Mutations in a minibinder against a Pantoea acyl-CoA thioester hydrolase

The target was an acyl-CoA thioester hydrolase from Pantoea, possibly a single domain of it, and the binder was a 73-residue miniprotein. All structures and outcomes below were predicted by computation, and none was measured.

Target sequence: MFSKSYAVDPQHIDFQGVMDGLFYPFYFEWARHAYFSEEFGINLDQLFELGHMYVVLEYRMKFKKSVHRNETVVITCHVEKHEKPTRVNVVQKMFVDGVIAAEGNFVCTCMIKGRPSIPQVIKNLI

Starting binder: MEEYEYSAEGYFSEPYMELLRRAYARARRYFRRRDLEGMEVTVRPFYRNGRLVMLEVTVEARGRRVTVRVYYD

Predicted structure:
Amino acid sequence: MFSKSYAVDPQHIDFQGVMDGLFYPFYFEWARHAYFSEEFGINLDQLFELGHMYVVLEYRMKFKKSVHRNETVVITCHVEKHEKPTRVNVVQKMFVDGVIAAEGNFVCTCMIKGRPSIPQVIKNLI
Amino acid sequence: MEEYEYSAEGYFSEPYMELLRRAYARARRYFRRRDLEGMEVTVRPFYRNGRLVMLEVTVEARGRRVTVRVYYD
Repeated sequence: MFSKSYAVDPQHIDFQGVMDGLFYPFYFEWARHAYFSEEFGINLDQLFELGHMYVVLEYRMKFKKSVHRNETVVITCHVEKHEKPTRVNVVQKMFVDGVIAAEGNFVCTCMIKGRPSIPQVIKNLI
Repeated sequence: MEEYEYSAEGYFSEPYMELLRRAYARARRYFRRRDLEGMEVTVRPFYRNGRLVMLEVTVEARGRRVTVRVYYD
């Protein structure tokens, strides 16, 4: 399964030593963008230059364990079918030392000439 | 058209982060504890003409569920 590791940025840690809930999506997004590039060859900057916009329509996140200063998060990514054919679920889990800290489900689409769609390479997998 | 007009920006655009921050601040008034464990958050951005207009945030924890809507202006 695809994964990426990130050292926790001290600026994301509050004075009590835990990551603020606002910053969890940063780490999920970094991993998700790497996932698109490395697994599917999807470069979001190139899509934007072609007038194609990759967007997150909504997400759901579950917090299970606090993330602390000086920790490293490992984030996994995979895609699942969404009930609407123009959308895809990007399912992500965040681990610290092999223990799940958070989960995220990101509903994504690509806007092409104002219409939602999914790249064919992703359609072929789900 | 319709419910969504989109941009290429992710969650870290300044408008998006500002709304998310405000939504969290409002939602936390309904939860006396600060820890995130057991919390579930659903976020739905709404765009018009390629600009973020509103963020709908639902927070659920400890048997309680709260939905807040924050507008970008």

The site included a helical surface around target Leu22, Phe26 and Glu29, and an exposed strand running through target Tyr59, Met61 and Phe63. The starting binder rested its second helix against the former and paired its first strand with the latter.

Variant 1. The binder with Glu40Leu was predicted to bind more weakly than the starting design, which was retained. On the binder's first strand, Glu40 had lain against target Arg60 and Lys62 and formed a salt bridge with Arg60. Leucine touched only Lys62, suggesting that this basic patch suited an acidic partner better.

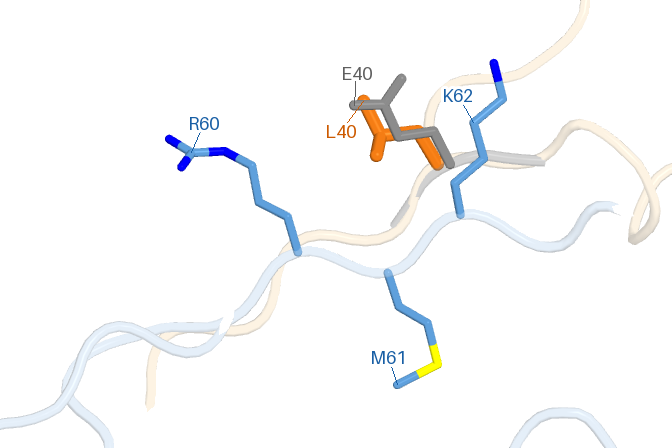
Glu40Leu near target Arg60 and Lys62, with the old side chain gray, the new one orange and target residues blue. Here and below, any dashes link polar atoms that lie close in one sampled model; a bond that most other predictions lack is treated as absent in the text.

Variant 2. Relative to the starting design, Pro45Leu improved predicted binding and was carried forward. Proline, which lacks a backbone NH, had only grazed target Val56 and Leu57. Leu45 formed a backbone hydrogen bond with target Leu57 and packed against Leu57 and Tyr59, while binder Tyr47 gained a hydrogen bond to the target Val56 backbone. The gain probably came from longer strand pairing and added hydrophobic contact.

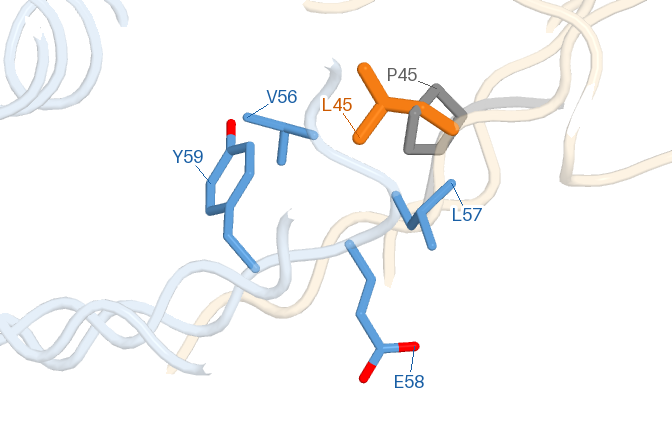
Pro45Leu beside target Val56, Leu57 and Tyr59.

Variant 3. With Leu36Pro, predicted affinity matched the best design so far, and the mutation was not kept. This loop residue held its contact with target Phe63 and added Gly21 and Tyr24. Losses elsewhere, including a salt bridge from binder Arg33 to target Asp14, may have offset the additions.

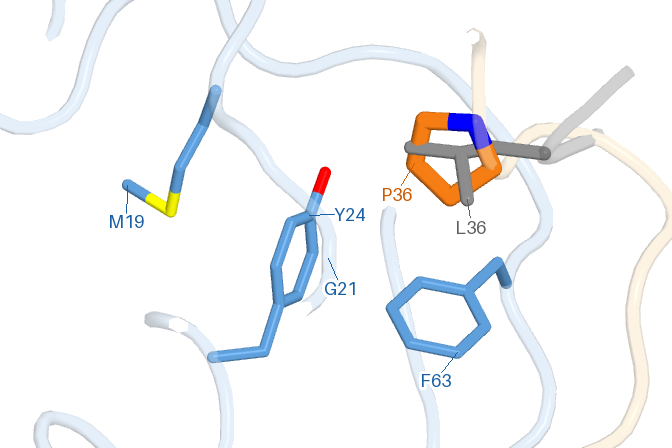
Leu36Pro near target Gly21, Tyr24 and Phe63.

Variant 4. The Glu3Ile variant was computed to be about equivalent to the best design so far and was set aside. Neither side chain at this N-terminal position made steady contact with the target.

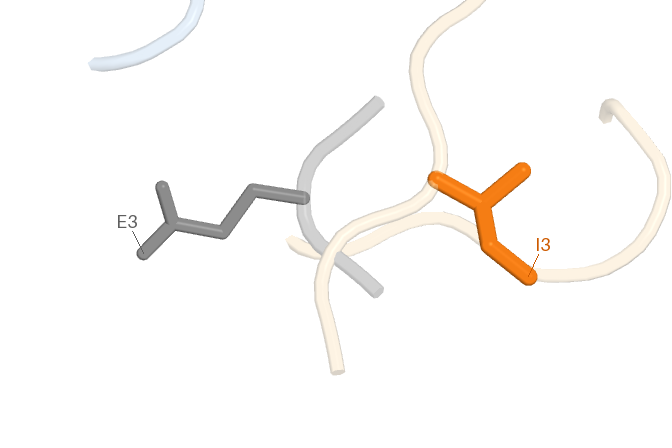
Glu3Ile, with the old binder overlaid on the new pose and no target residue close enough to draw.

Variant 5. The binder with Tyr6Phe, Phe12Met, Glu40Lys and Leu45Lys was predicted to bind far more weakly than the best design so far and was discarded. Position 6 traded target Val55, Leu57, Thr109 and Met111 for Met53, and Met12 lost the packing that phenylalanine had made with target Pro25, Phe26 and Glu29. Lys40 could not form the salt bridge with target Arg60. Lys45 still paired with the target backbone, but packed against Val56 instead of Leu57 and Tyr59. No single mutation could be held responsible.

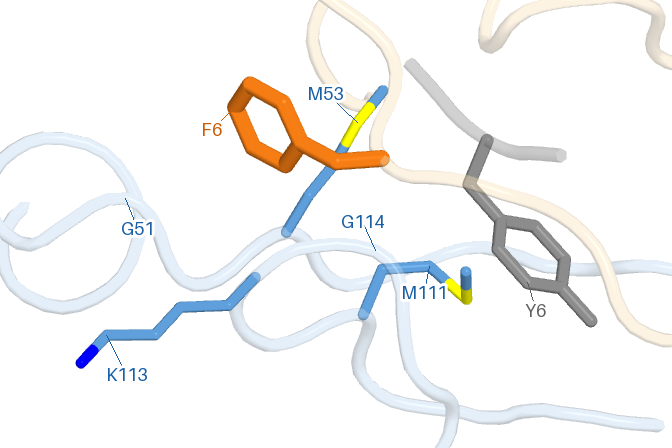
Tyr6Phe near target Met53 and Met111, with the old binder overlaid on the new pose.

Variant 6. Relative to the best design so far, Val41Ile left predicted binding about the same and was not adopted. Both branched side chains packed against target Phe63, and the backbone bond to Met61 persisted. The salt bridge from binder Glu40 to target Arg60 disappeared without evident cost, so that bridge alone may not explain variant 1.

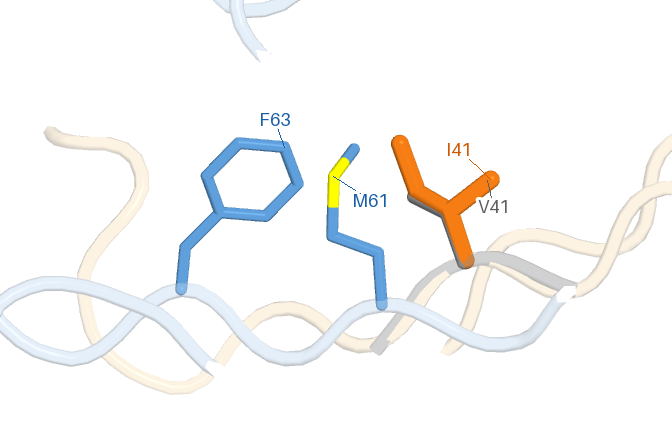
Val41Ile beside target Met61 and Phe63.

Variant 7. With Tyr4Phe, predicted affinity was level with the best design so far, which was retained. Tyr4, in the N-terminal loop, had packed against and hydrogen-bonded to target Arg87, whereas phenylalanine made no steady contact. That interaction apparently contributed little.

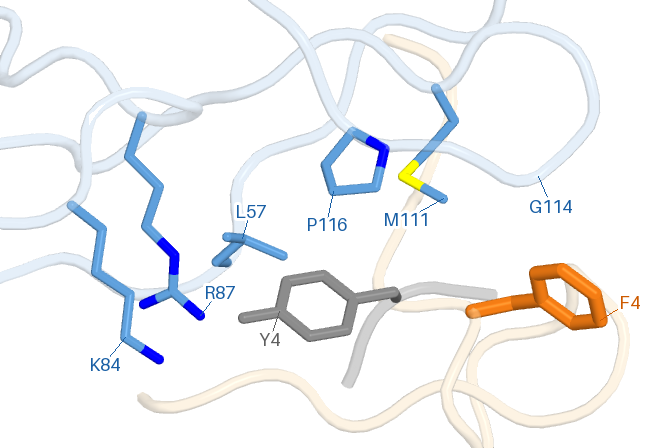
Tyr4Phe near target Arg87.

Variant 8. The variant combining Glu9Lys, Met17Phe, Tyr24Phe and Met39Arg was computed to bind more strongly than the best design so far and replaced it. On the second helix, Phe17 added target Phe23 to the Leu22 and Phe26 contacts of methionine, and Phe24 stayed against target Gly21 and Leu22. Lys9 just reached target Asp45, while Arg39 kept the backbone bond to target Phe63 but lost the packing there. Binder Phe12 also gained target Val56, and binder Tyr16 gained target Phe26 and Tyr59. Fuller hydrophobic packing was a plausible cause, although no mutation was tested alone.

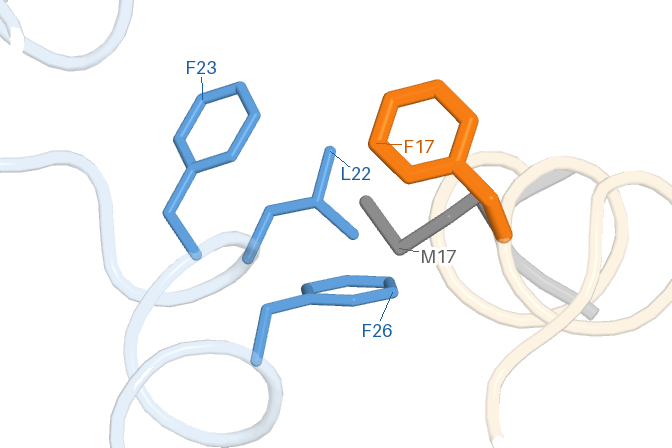
Met17Phe beside target Leu22, Phe23 and Phe26.

Variant 9. The binder with Met1Pro had lower predicted affinity than the best design so far and was dropped. Neither residue made steady contact with the target. Binder Phe12 lost its contact with target Val56, but the contacts gave no clear explanation for this distant effect.

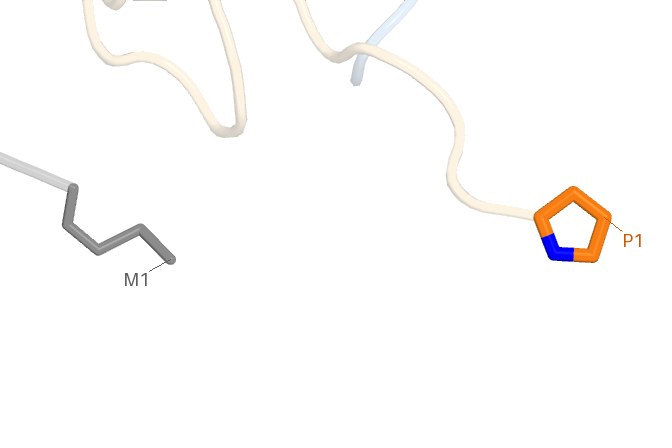
Met1Pro, with the old binder overlaid on the new pose and no target residue close enough to draw.

Variant 10. Relative to the best design so far, Tyr16Phe strengthened predicted binding and was carried forward. Tyr16, on the second helix, had packed against target Phe26 and Tyr59 and hydrogen-bonded to the latter. Phenylalanine gave up that bond, kept both packing contacts and added target Pro25. A ring without a hydroxyl probably fitted this largely nonpolar surface better.

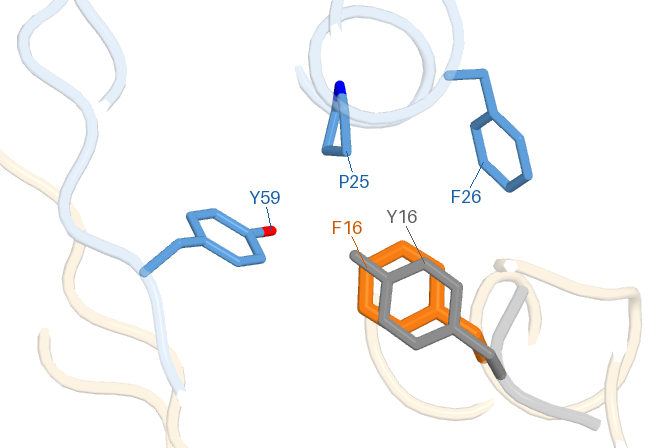
Tyr16Phe among target Pro25, Phe26 and Tyr59.

Variant 11. With Leu36Pro retested on the updated binder, predicted affinity again matched the best design so far, and leucine was retained. Proline added target Tyr24 to the existing Gly21 and Phe63 contacts. Binder Arg34 gained a salt bridge with target Asp20, and binder Asp35 reached target Val18 and Ser66. These extra contacts around the loop brought no clear advantage.

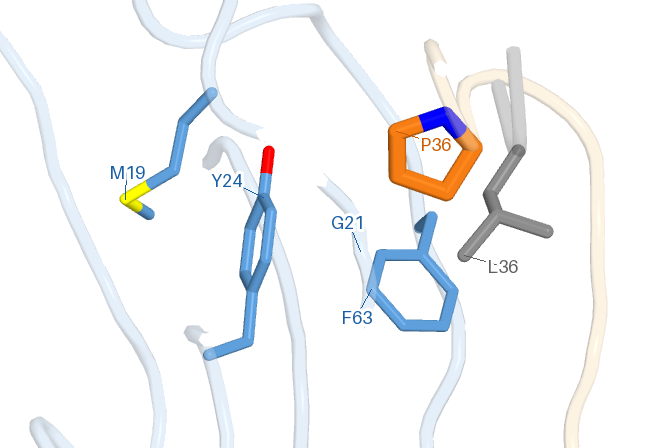
Leu36Pro near target Gly21, Tyr24 and Phe63.

Variant 12. The Leu20Tyr variant was computed to bind far more weakly than the best design so far and was rejected. Tyrosine kept leucine's contact with target Leu22 and reached Pro25, but binder Phe16 lost Pro25 and binder Lys9 lost target Phe48. The bulkier, more polar side chain may have crowded Phe16, one helical turn away.

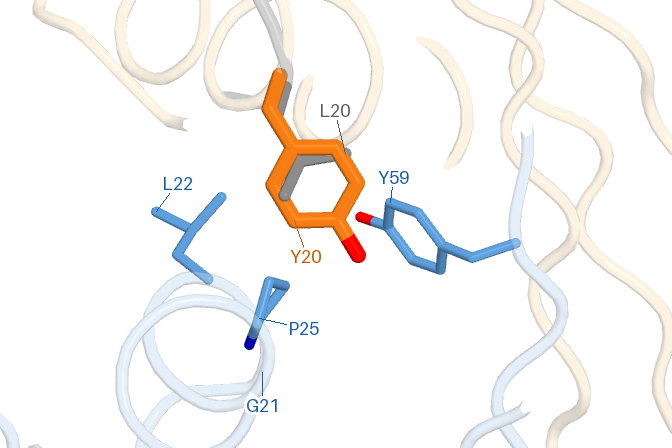
Leu20Tyr near target Leu22 and Pro25.

Variant 13. The binder with Phe12Asn, Phe16Ser, Val41Ile and Tyr47Phe had far lower predicted affinity than the best design so far and was not kept. Phe12 had touched target Pro25, Phe26, Glu29, Val56, Tyr59 and Phe106, whereas Asn12 only brushed His33, Leu44 and Tyr54. Ser16 scarcely reached target Phe26. Ile41 preserved valine's contacts, and Phe47 stayed on target Val55 but lost the hydrogen bond to Val56. The binder also shifted, bringing its Glu14 near the like-charged target Glu29. Removal of the two rings was the likeliest cause, although this variant did not isolate it.

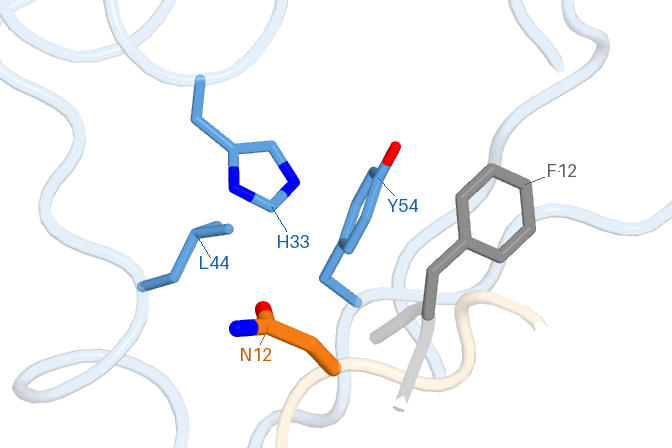
Phe12Asn near target His33, Leu44 and Tyr54, with the old binder overlaid on the new pose.

Variant 14. Relative to the best design so far, Ala8Trp, Lys9Arg, Phe17Val and Arg39Glu together gave equivalent predicted binding and were not adopted. On the first helix, Trp8 touched target Phe48 as alanine had, and Arg9 exchanged that contact for a salt bridge with target Asp45. Val17 lost target Phe23 but kept Leu22 and Phe26. Glu39 preserved the backbone bond to target Phe63 despite the reversed charge. These positions were either tolerant or had effects that cancelled.

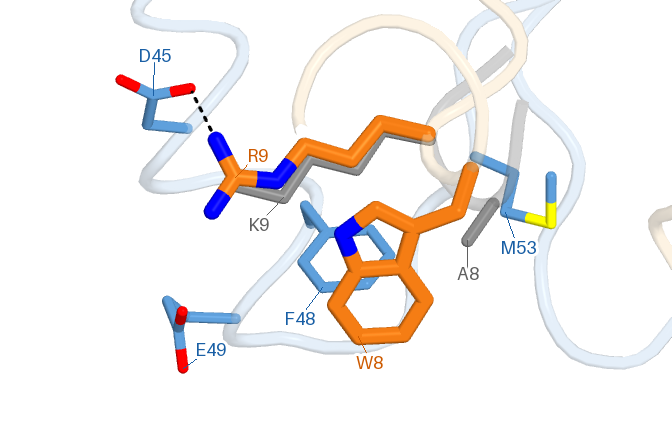
Lys9Arg and Ala8Trp near target Asp45 and Phe48.

Variant 15. With Phe16Leu, predicted affinity fell far below that of the best design so far, and phenylalanine was retained. Leucine made no steady contact where the ring had met target Pro25, Phe26 and Tyr59. Binder Lys9, Tyr11 and Phe12 also lost target Phe48, His33 and Phe106, respectively. Hydrophobicity alone appeared insufficient here, and the ring's reach and flat face probably mattered.

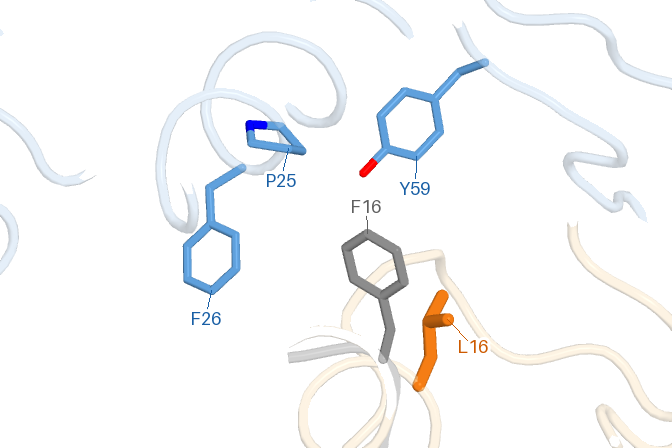
Phe16Leu near target Pro25, Phe26 and Tyr59.

Variant 16. The Glu3Ile variant, retested against the best design so far, was again computed to be about equivalent and was not kept. Position 3 still made no steady target contact with either side chain.

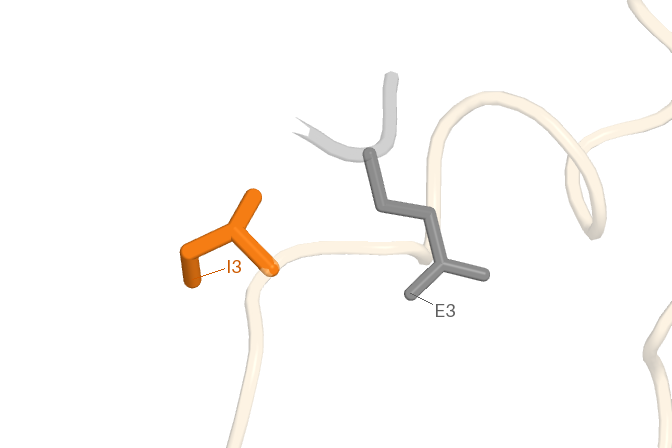
Glu3Ile, with the old binder overlaid on the new pose and no target residue close enough to draw.

The best design overall was variant 10, carrying Glu9Lys, Tyr16Phe, Met17Phe, Tyr24Phe, Met39Arg and Pro45Leu. It was predicted to bind far better than the starting design, and its interface was modelled with confidence.

Final binder: MEEYEYSAKGYFSEPFFELLRRAFARARRYFRRRDLEGREVTVRLFYRNGRLVMLEVTVEARGRRVTVRVYYD

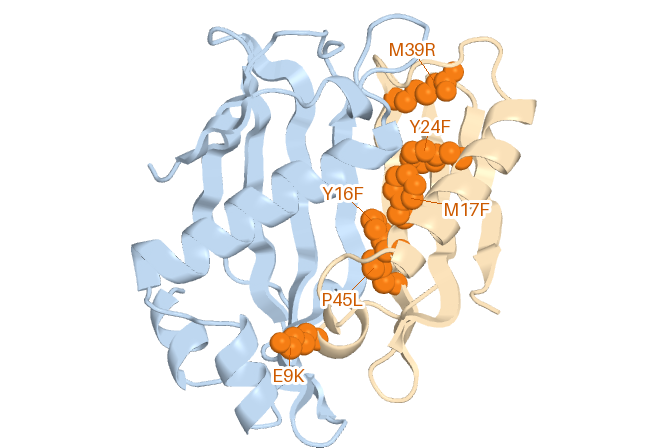
The final complex, with the target pale blue, the binder pale orange and side chains that differ from the start shown as orange spheres.

For this target, the predictions favored a hydrophobic cluster beside an extended strand pairing. Binder Phe12 and Phe16 covered target Pro25, Phe26 and Tyr59. Phenylalanine was preferred to tyrosine and strongly to leucine at position 16, while the case for a ring at position 12 rested on its contacts and on combined mutations. Nonpolar residues at binder positions 17, 20 and 24 covered target Leu22, with leucine much preferred to tyrosine at 20.

Along the strand, binder residues 38, 39, 41, 43 and 45 bonded to the target backbone between Leu57 and Phe63. The predictions favored leucine at 45, valine or isoleucine at 41, and glutamate at 40, opposite target Arg60 and Lys62. They argued against proline at binder positions 1 and 45 and against shrinking the central aromatic side chains, and showed no benefit from the changes tried at positions 3, 4 and 36.